User: How does this starting minibinder sit on its target, a NIPSNAP domain-containing protein from Rhodobacterales?

Starting design: GSKYKKRKPTRAERALLVRLVRSVRASAQASGEVDMDDVFDALKLMVKHFKAGDFDEAEEIIEDFLAANLGGSEDAWDAFDALFDAL

Target: MSIARITMMEYLSEKDVVASENFYQTIQKDWFGNAQAIINVRTGPTSLLSLAVYSSYADAESNLPKRKEFQEIVKDKFTVVDSFYYEGDITYFEASKAKEIKAEWKN

Modelled complex:
């Protein structure tokens, strides 16, 4: 069963959001490369959401130590006002009609 | 004299914390008379105590800050009351 893992982060400042995403961009291939898909969304000036797709619970569990390390670094370097974490079975997925998805981040 | 029991905040209380942080930050920016570094320093310390469950200290820090810097901000005081009345 395919799994989605959702993390929502609220930071103290926009500078913290920028710095956190910059850090994420430097490590995501090495630390979370077993994800089938990752969607990061700027949900507000001080808010981020990350959705990661895994092909199995085992794959999702295998990177929990790196996820913990990421969270510890972020909480040490930045002020996280709040965060939430959910995961569960993917019950529907559709991407066959997408023409092009543009994703850009300014360093 | 402790007003609150030391405990971890609930998810609902943390949502009110986020509202307070956003309201204070926005009010200070609109004021133009407060050094934003001072705002972030006060908010950071308040958030640290609140997440640790030290609600008395968190309240004191932000209440003193609002009184000294944003005493006229209805939005900031409303968010303050919403959070600390819920505890």
């Amino acid at each position: 069963m395919s799994i989605a893992r959702i993390t929502m982060m609220e930071y103290l400042s926009e500078k913290d959001v920028v710095a956190s995403e910059n850090f994420y961009q430097t490590i995501q291939k090495d630390w979370f490369g077993n994800a089938q898909a990752i969607i990061n969304v700027r949900t507000g000036p001080t808010s981020l959401l990350s959705l990661a797709v895994y092909s199995s619970y085992a794959d999702a569990e295998s990177n929990l130590p790196k996820r913990k390390e990421f969270q510890e670094i972020v909480k040490d370097k930045f002020t996280v006002v709040d965060s939430f974490y959910y995961e569960g079975d993917i019950t529907y997925f559709e991407a066959s009609k997408a023409k092009e998805i543009k994703a850009e981040w300014k360093n | 004299g402790s007003k609150y029991k030391k405990r971890k905040p609930t998810r609902a209380e943390r949502a009110l914390l986020v509202r307070l942080v956003r309201s204070v930050r926005a009010s200070a920016q609109a004021s133009g008379e407060v050094d934003m570094d001072d705002v972030f320093d006060a908010l950071k310390l308040m958030v640290k105590h609140f997440k640790a469950g030290d609600f008395d200290e968190a309240e004191e820090i932000i209440e003193d800050f609002l009184a000294a810097n944003l005493g006229g901000s209805e939005d900031a005081w409303d968010a303050f009351d919403a959070l600390f009345d819920a505890l």

Model: All structures and binding outcomes here come from a structure prediction model, not from measurement. Two binder helices lie against target strands and loops. Along helix 1, Arg11 meets target Phe84 and Tyr86, while Leu17, Val18 and Val21 gather around target Val81. Binder Arg14, Arg22 and Arg25 make polar contacts. From helix 2, Phe40 and Leu43 rest against target Leu12, and Lys51 reaches the target backbone.

User: What do the binder replacements Arg14Ser and Lys51Asn do?

Model: Arg14 starts out in a salt bridge with target Asp82, and Lys51 hydrogen-bonds to the backbone of target Val80. Predicted affinity is higher, so this variant becomes the parent sequence. Ser14 only grazes target Asp82, which now pairs with binder Arg11 as that arginine leaves target Tyr86. Asn51 bonds to the backbone of target Val81. Serine may make room for Arg11, though neither replacement can be credited alone.

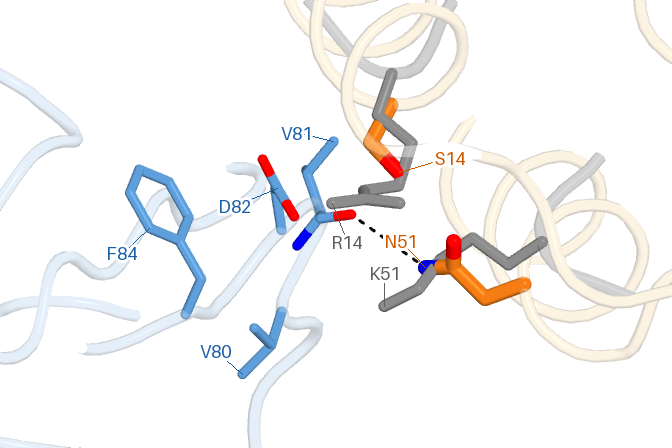
Arg14Ser and Lys51Asn, with old side chains gray, new ones orange, and target Val80, Val81, Asp82 and Phe84 blue. Throughout, dashed lines are the polar contacts of just the one model drawn; the text follows the consensus of the predictions, so the two can differ.

User: What about Ser14Arg with Lys44Gln?

Model: Ser14 brushes target Asp82, and Lys44 on helix 2 leans on target Thr79. The variant is predicted to bind far more weakly. Gln44 adds a hydrogen bond to that threonine, while Arg14 takes the aspartate back from Arg11. Competition between the binder arginines may be the cost, but Gln44 could contribute.

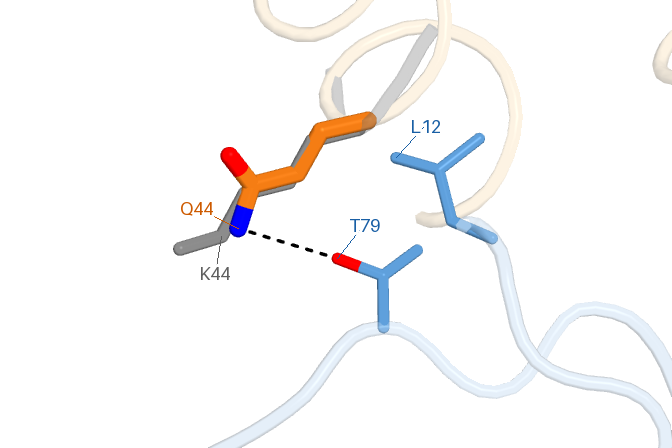
Lys44Gln beside target Leu12 and Thr79.

User: And Arg22Leu with Arg25Glu?

Model: Arg22 forms a salt bridge with target Glu10 and a hydrogen bond with target Ser47; Arg25 bonds to the target's Thr46 and Leu12 backbone. Predicted affinity is much lower, and the binder cannot be placed reliably. Leucine cannot supply those polar bonds, and glutamate may be repelled by target Glu10.

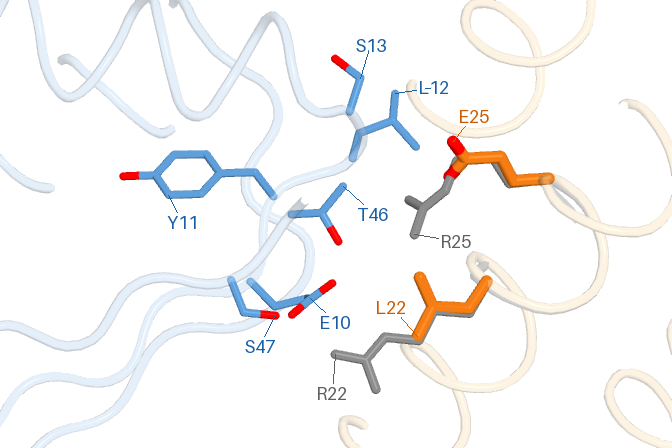
Arg22Leu and Arg25Glu overlaid on the parent's pose, near target Glu10, Leu12, Thr46 and Ser47.

User: How do Val18His and Lys44Phe fare?

Model: Val18 touches target Glu10, and Lys44 target Thr79. Together the replacements are predicted to impair binding severely. No dependable pose emerges, so crowding by the rings is only a guess.

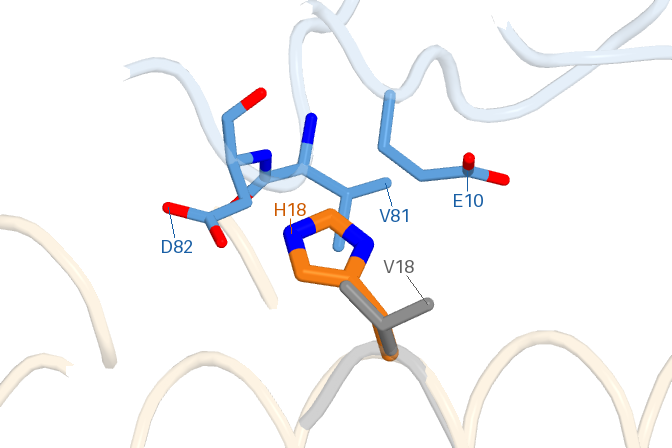
Val18His overlaid on the parent's pose, near target Glu10, Val81 and Asp82.

User: What happens with Arg11Tyr and Val18Ile?

Model: Arg11 pairs with target Asp82 and lies against target Phe84; Val18 meets target Glu10. The predicted effect is strongly negative, leaving the binder's position uncertain. Tyrosine cannot form the salt bridge, a plausible cause, though isoleucine's extra bulk may also matter.

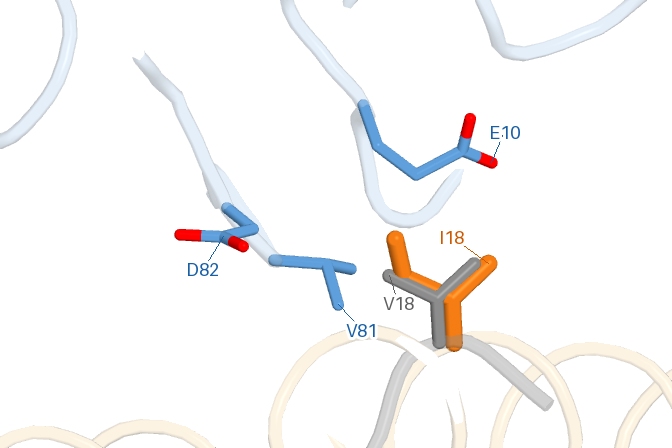
Val18Ile with target Glu10, Val81 and Asp82.

User: And Arg11Met with Lys44Thr?

Model: Arg11 contacts target Asp82 and Phe84, and Lys44 target Thr79. This pair is predicted to be very damaging, with no settled placement. Methionine offers length without charge, and threonine may be too short to replace lysine.

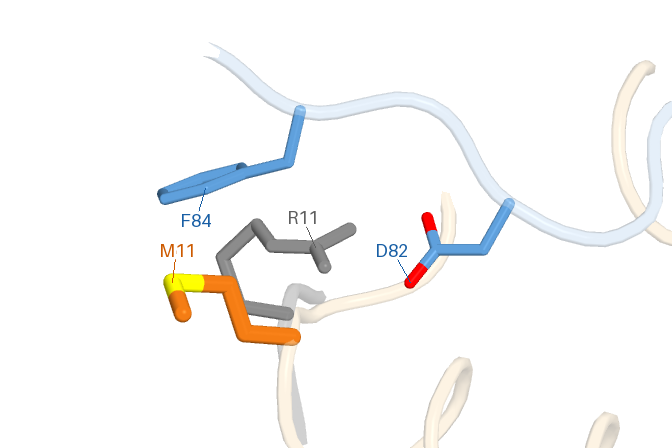
Arg11Met beside target Asp82 and Phe84.

User: What about Arg11Gln with Phe40Tyr?

Model: Arg11 spans target Asp82 and Phe84, while Phe40 covers target Leu12 and Ser13. Predicted affinity is far lower. Tyr40 keeps those loop contacts and Gln11 still touches target Phe84, but the salt bridge disappears. That points toward the missing charge, without clearing tyrosine.

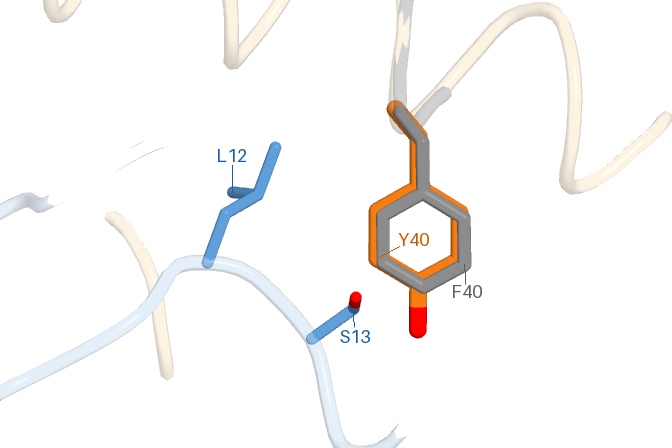
Phe40Tyr beside target Leu12 and Ser13.

User: How about Arg11Asn and Leu17Met?

Model: Arg11 holds target Asp82 and Phe84, and Leu17 sits against target Val81. Much weaker binding is predicted, and the new contacts are unclear. Short, neutral asparagine probably cannot stand in for arginine; methionine's share is unknown.

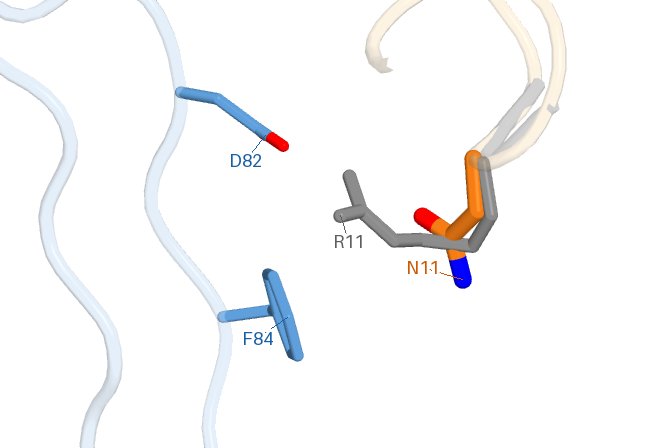
Arg11Asn overlaid on the parent's pose, near target Asp82 and Phe84.

User: What do Arg11Ile and Arg25Ser do?

Model: Arg11 engages target Asp82 and Phe84, and Arg25 target Leu12 and Thr46. The replacements are predicted to impair binding greatly, with no trustworthy pose. Helix 1 may lose polar anchors at both ends of its binding face.

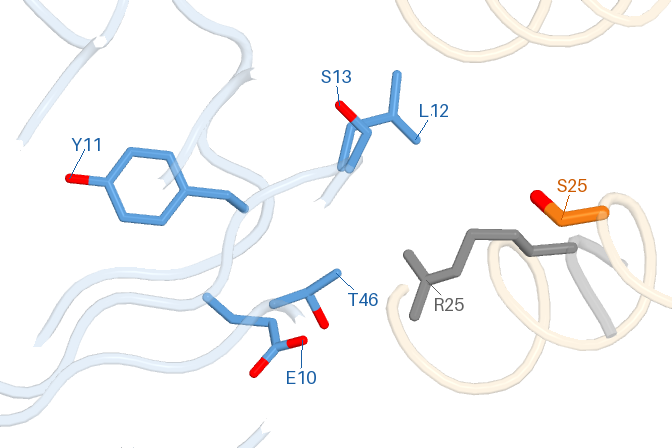
Arg25Ser near target Glu10, Leu12 and Thr46.

User: And Arg22Asn with Asn51Gly?

Model: Arg22 bonds to target Glu10 and Ser47, and Asn51 to the backbone of target Val81. The variant is predicted to bind much more weakly. Neither new residue keeps a lasting contact, although Val18 gains one with target Val81. Asparagine likely lacks the reach and charge needed at 22, and glycine may loosen helix 2.

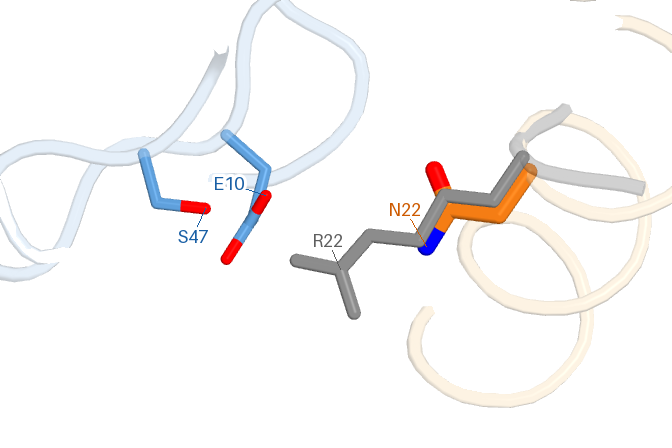
Arg22Asn with target Glu10 and Ser47.

User: What comes of Arg11Glu with Lys44Arg?

Model: Arg11 meets target Asp82 and Phe84, and Lys44 target Thr79. The predicted effect is sharply negative. Glu11 disengages and the binder shifts. Arg44 touches target Leu12, bonds to target Thr79 and forms a salt bridge with target Asp16. Arg25 pairs with target Glu10, which Val18 leaves for target Val81 and Asp82. Meanwhile Leu17 loses target Val81, and Arg22 loses target Ser47. Repulsion between Glu11 and target Asp82 may outweigh the new bonds.

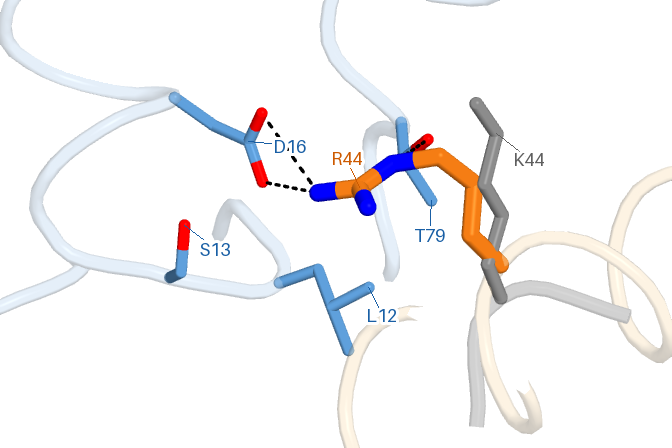
Lys44Arg among target Leu12, Ser13, Asp16 and Thr79.

User: What about Ser14Tyr and Arg22Thr?

Model: Ser14 skims target Asp82, while Arg22 bonds to target Glu10 and Ser47. Predicted affinity is much lower, and the arrangement is unresolved. Threonine presumably forfeits the salt bridge, and tyrosine might crowd binder Arg11.

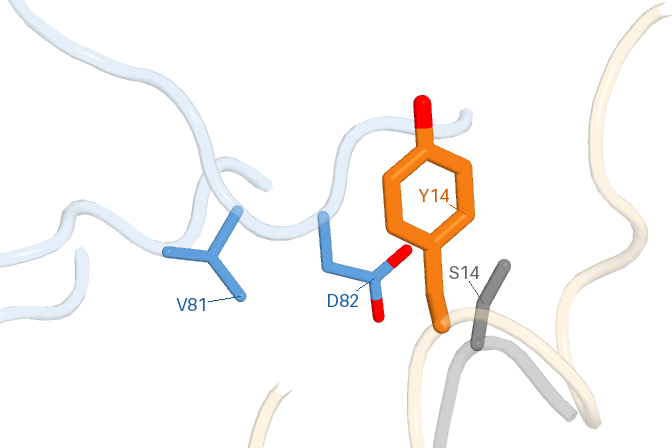
Ser14Tyr beside target Val81 and Asp82.

User: And Arg11Met combined with Arg25Ser?

Model: Arg11 reaches target Asp82 and Phe84, and Arg25 target Leu12 and Thr46. The combination is predicted to be highly damaging, without a reliable placement. Losing the arginines' polar bonds is again the likely reason.

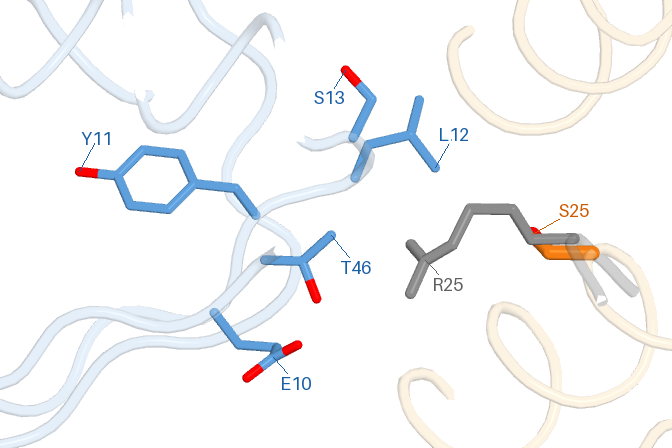
Arg25Ser with target Glu10, Leu12 and Thr46.

User: How do Arg11Asn and Ser14Asn fare?

Model: Arg11 touches target Phe84 and pairs with target Asp82, which Ser14 hardly reaches. Binding is predicted to be far weaker, and the pose is uncertain. Neutral amides seem a poor substitute for a positive charge beside this aspartate.

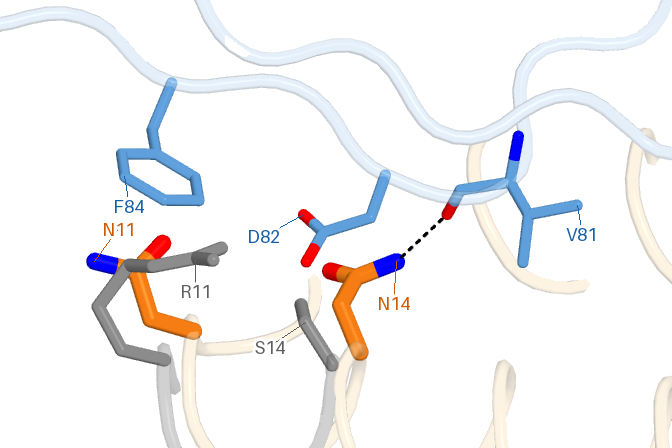
Arg11Asn and Ser14Asn near target Val81, Asp82 and Phe84.

User: What happens with Arg25Met and Val47Trp?

Model: Arg25 bonds to the target's Leu12 backbone and Thr46; Val47 on helix 2 touches target Val81. The predicted effect is heavily negative, with no dependable geometry. Methionine's side chain cannot donate hydrogen bonds, and tryptophan may be too large.

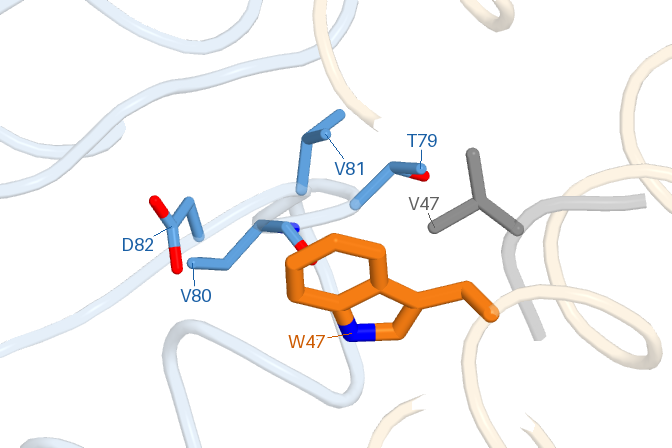
Val47Trp near target Thr79, Val80, Val81 and Asp82.

User: And Arg25Lys with Val47Ile?

Model: Again Arg25 starts on target Leu12 and Thr46, and Val47 on target Val81. This variant is predicted to bind more tightly and becomes the parent sequence, retaining Ser14 and Asn51. Lys25 keeps the backbone bond but releases target Thr46, and Ile47 reaches target Thr79 as well as Val81. Val18 gains target Val81, while Phe40 loses target Ser13. Isoleucine may fill the space better while lysine preserves a charged donor, but their contributions cannot be separated.

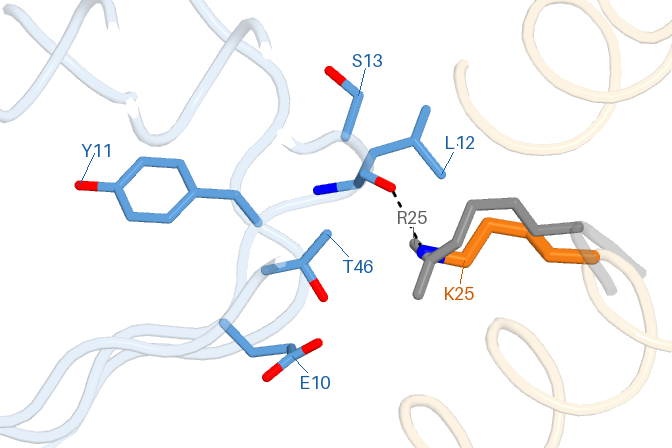
Arg25Lys near target Glu10, Leu12 and Thr46.

User: What about Val18Asn with Lys44Trp?

Model: Val18 now lies against target Glu10 and Val81, and Lys44 lightly brushes target Leu12 and Thr79. Predicted affinity is far lower, with no clear placement. Polar asparagine may suit the hydrophobic patch poorly, or tryptophan may obstruct the fit.

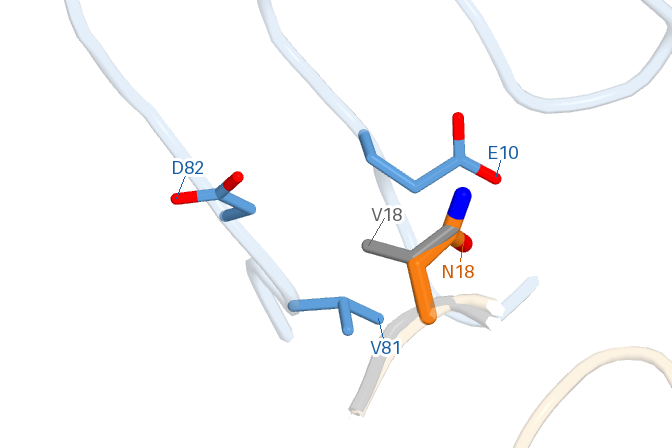
Val18Asn overlaid on the parent's pose, near target Glu10, Val81 and Asp82.

User: What do Leu70Phe and Asp75Glu do?

Model: Neither Leu70, in a binder loop, nor Asp75, on helix 4, consistently contacts the target. The replacements are predicted to be tolerated, with essentially unchanged affinity, and are not carried forward. The new residues also stay off the interface, which probably explains it.

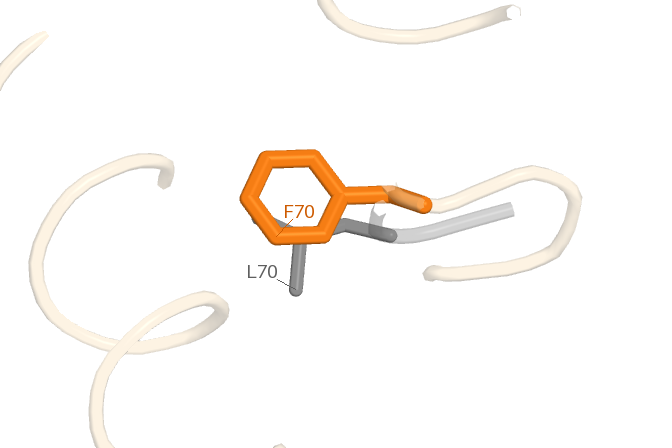
Leu70Phe, with no target residue near enough to draw.

User: And Leu17Val with Phe40His?

Model: Leu17 rests on target Val81, and Phe40 on target Leu12. The variant is predicted to bind more weakly. Val17 scarcely reaches that valine and Val18 loses it, while His40 still meets the leucine. A shorter side chain and a more polar ring likely reduce hydrophobic burial.

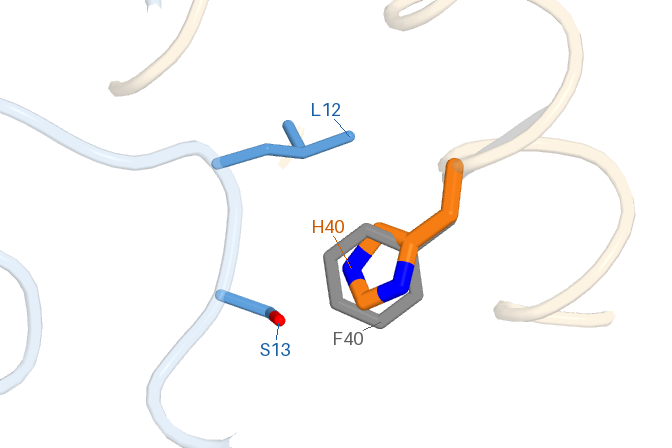
Phe40His beside target Leu12 and Ser13.

User: Which design comes out best overall?

Model: The highest predicted affinity belongs to the parent sequence carrying Arg14Ser, Arg25Lys, Val47Ile and Lys51Asn, whose interface is modelled with confidence.

Final design: GSKYKKRKPTRAESALLVRLVRSVKASAQASGEVDMDDVFDALKLMIKHFNAGDFDEAEEIIEDFLAANLGGSEDAWDAFDALFDAL

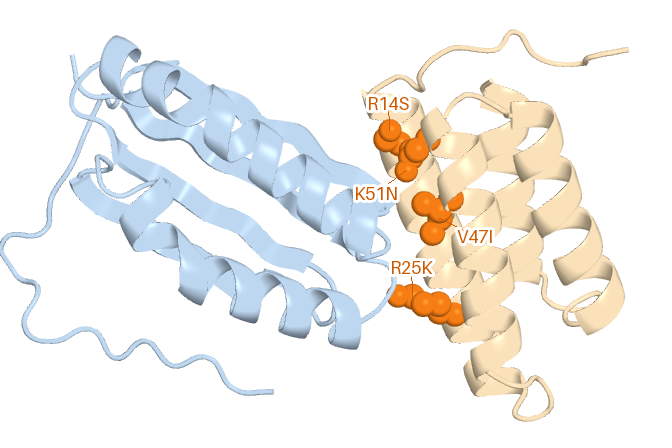
The whole final complex, with the target pale blue, the binder pale orange and side chains that differ from the start as orange spheres.

User: What does this target want from a binder?

Model: The replacements came in pairs, so preferences at single positions are inferences. The predictions favor positive charges facing the target's acidic strand residues: Arg11 at target Asp82 and Phe84, and Arg22 at target Glu10 and Ser47. A small serine at 14 appears to leave Arg11 room. They also favor hydrogen bonds to the target backbone, from Lys25 to target Leu12 and from Asn51 to target Val81.

For packing, they favor aliphatic Leu17, Val18, Val21 and Ile47 around target Val81, with Phe40 and Leu43 against target Leu12. They argue against removing the positive charge at binder positions 11, 22 or 25, putting bulky rings at 14, 44 or 47, and making the hydrophobic contacts smaller or more polar.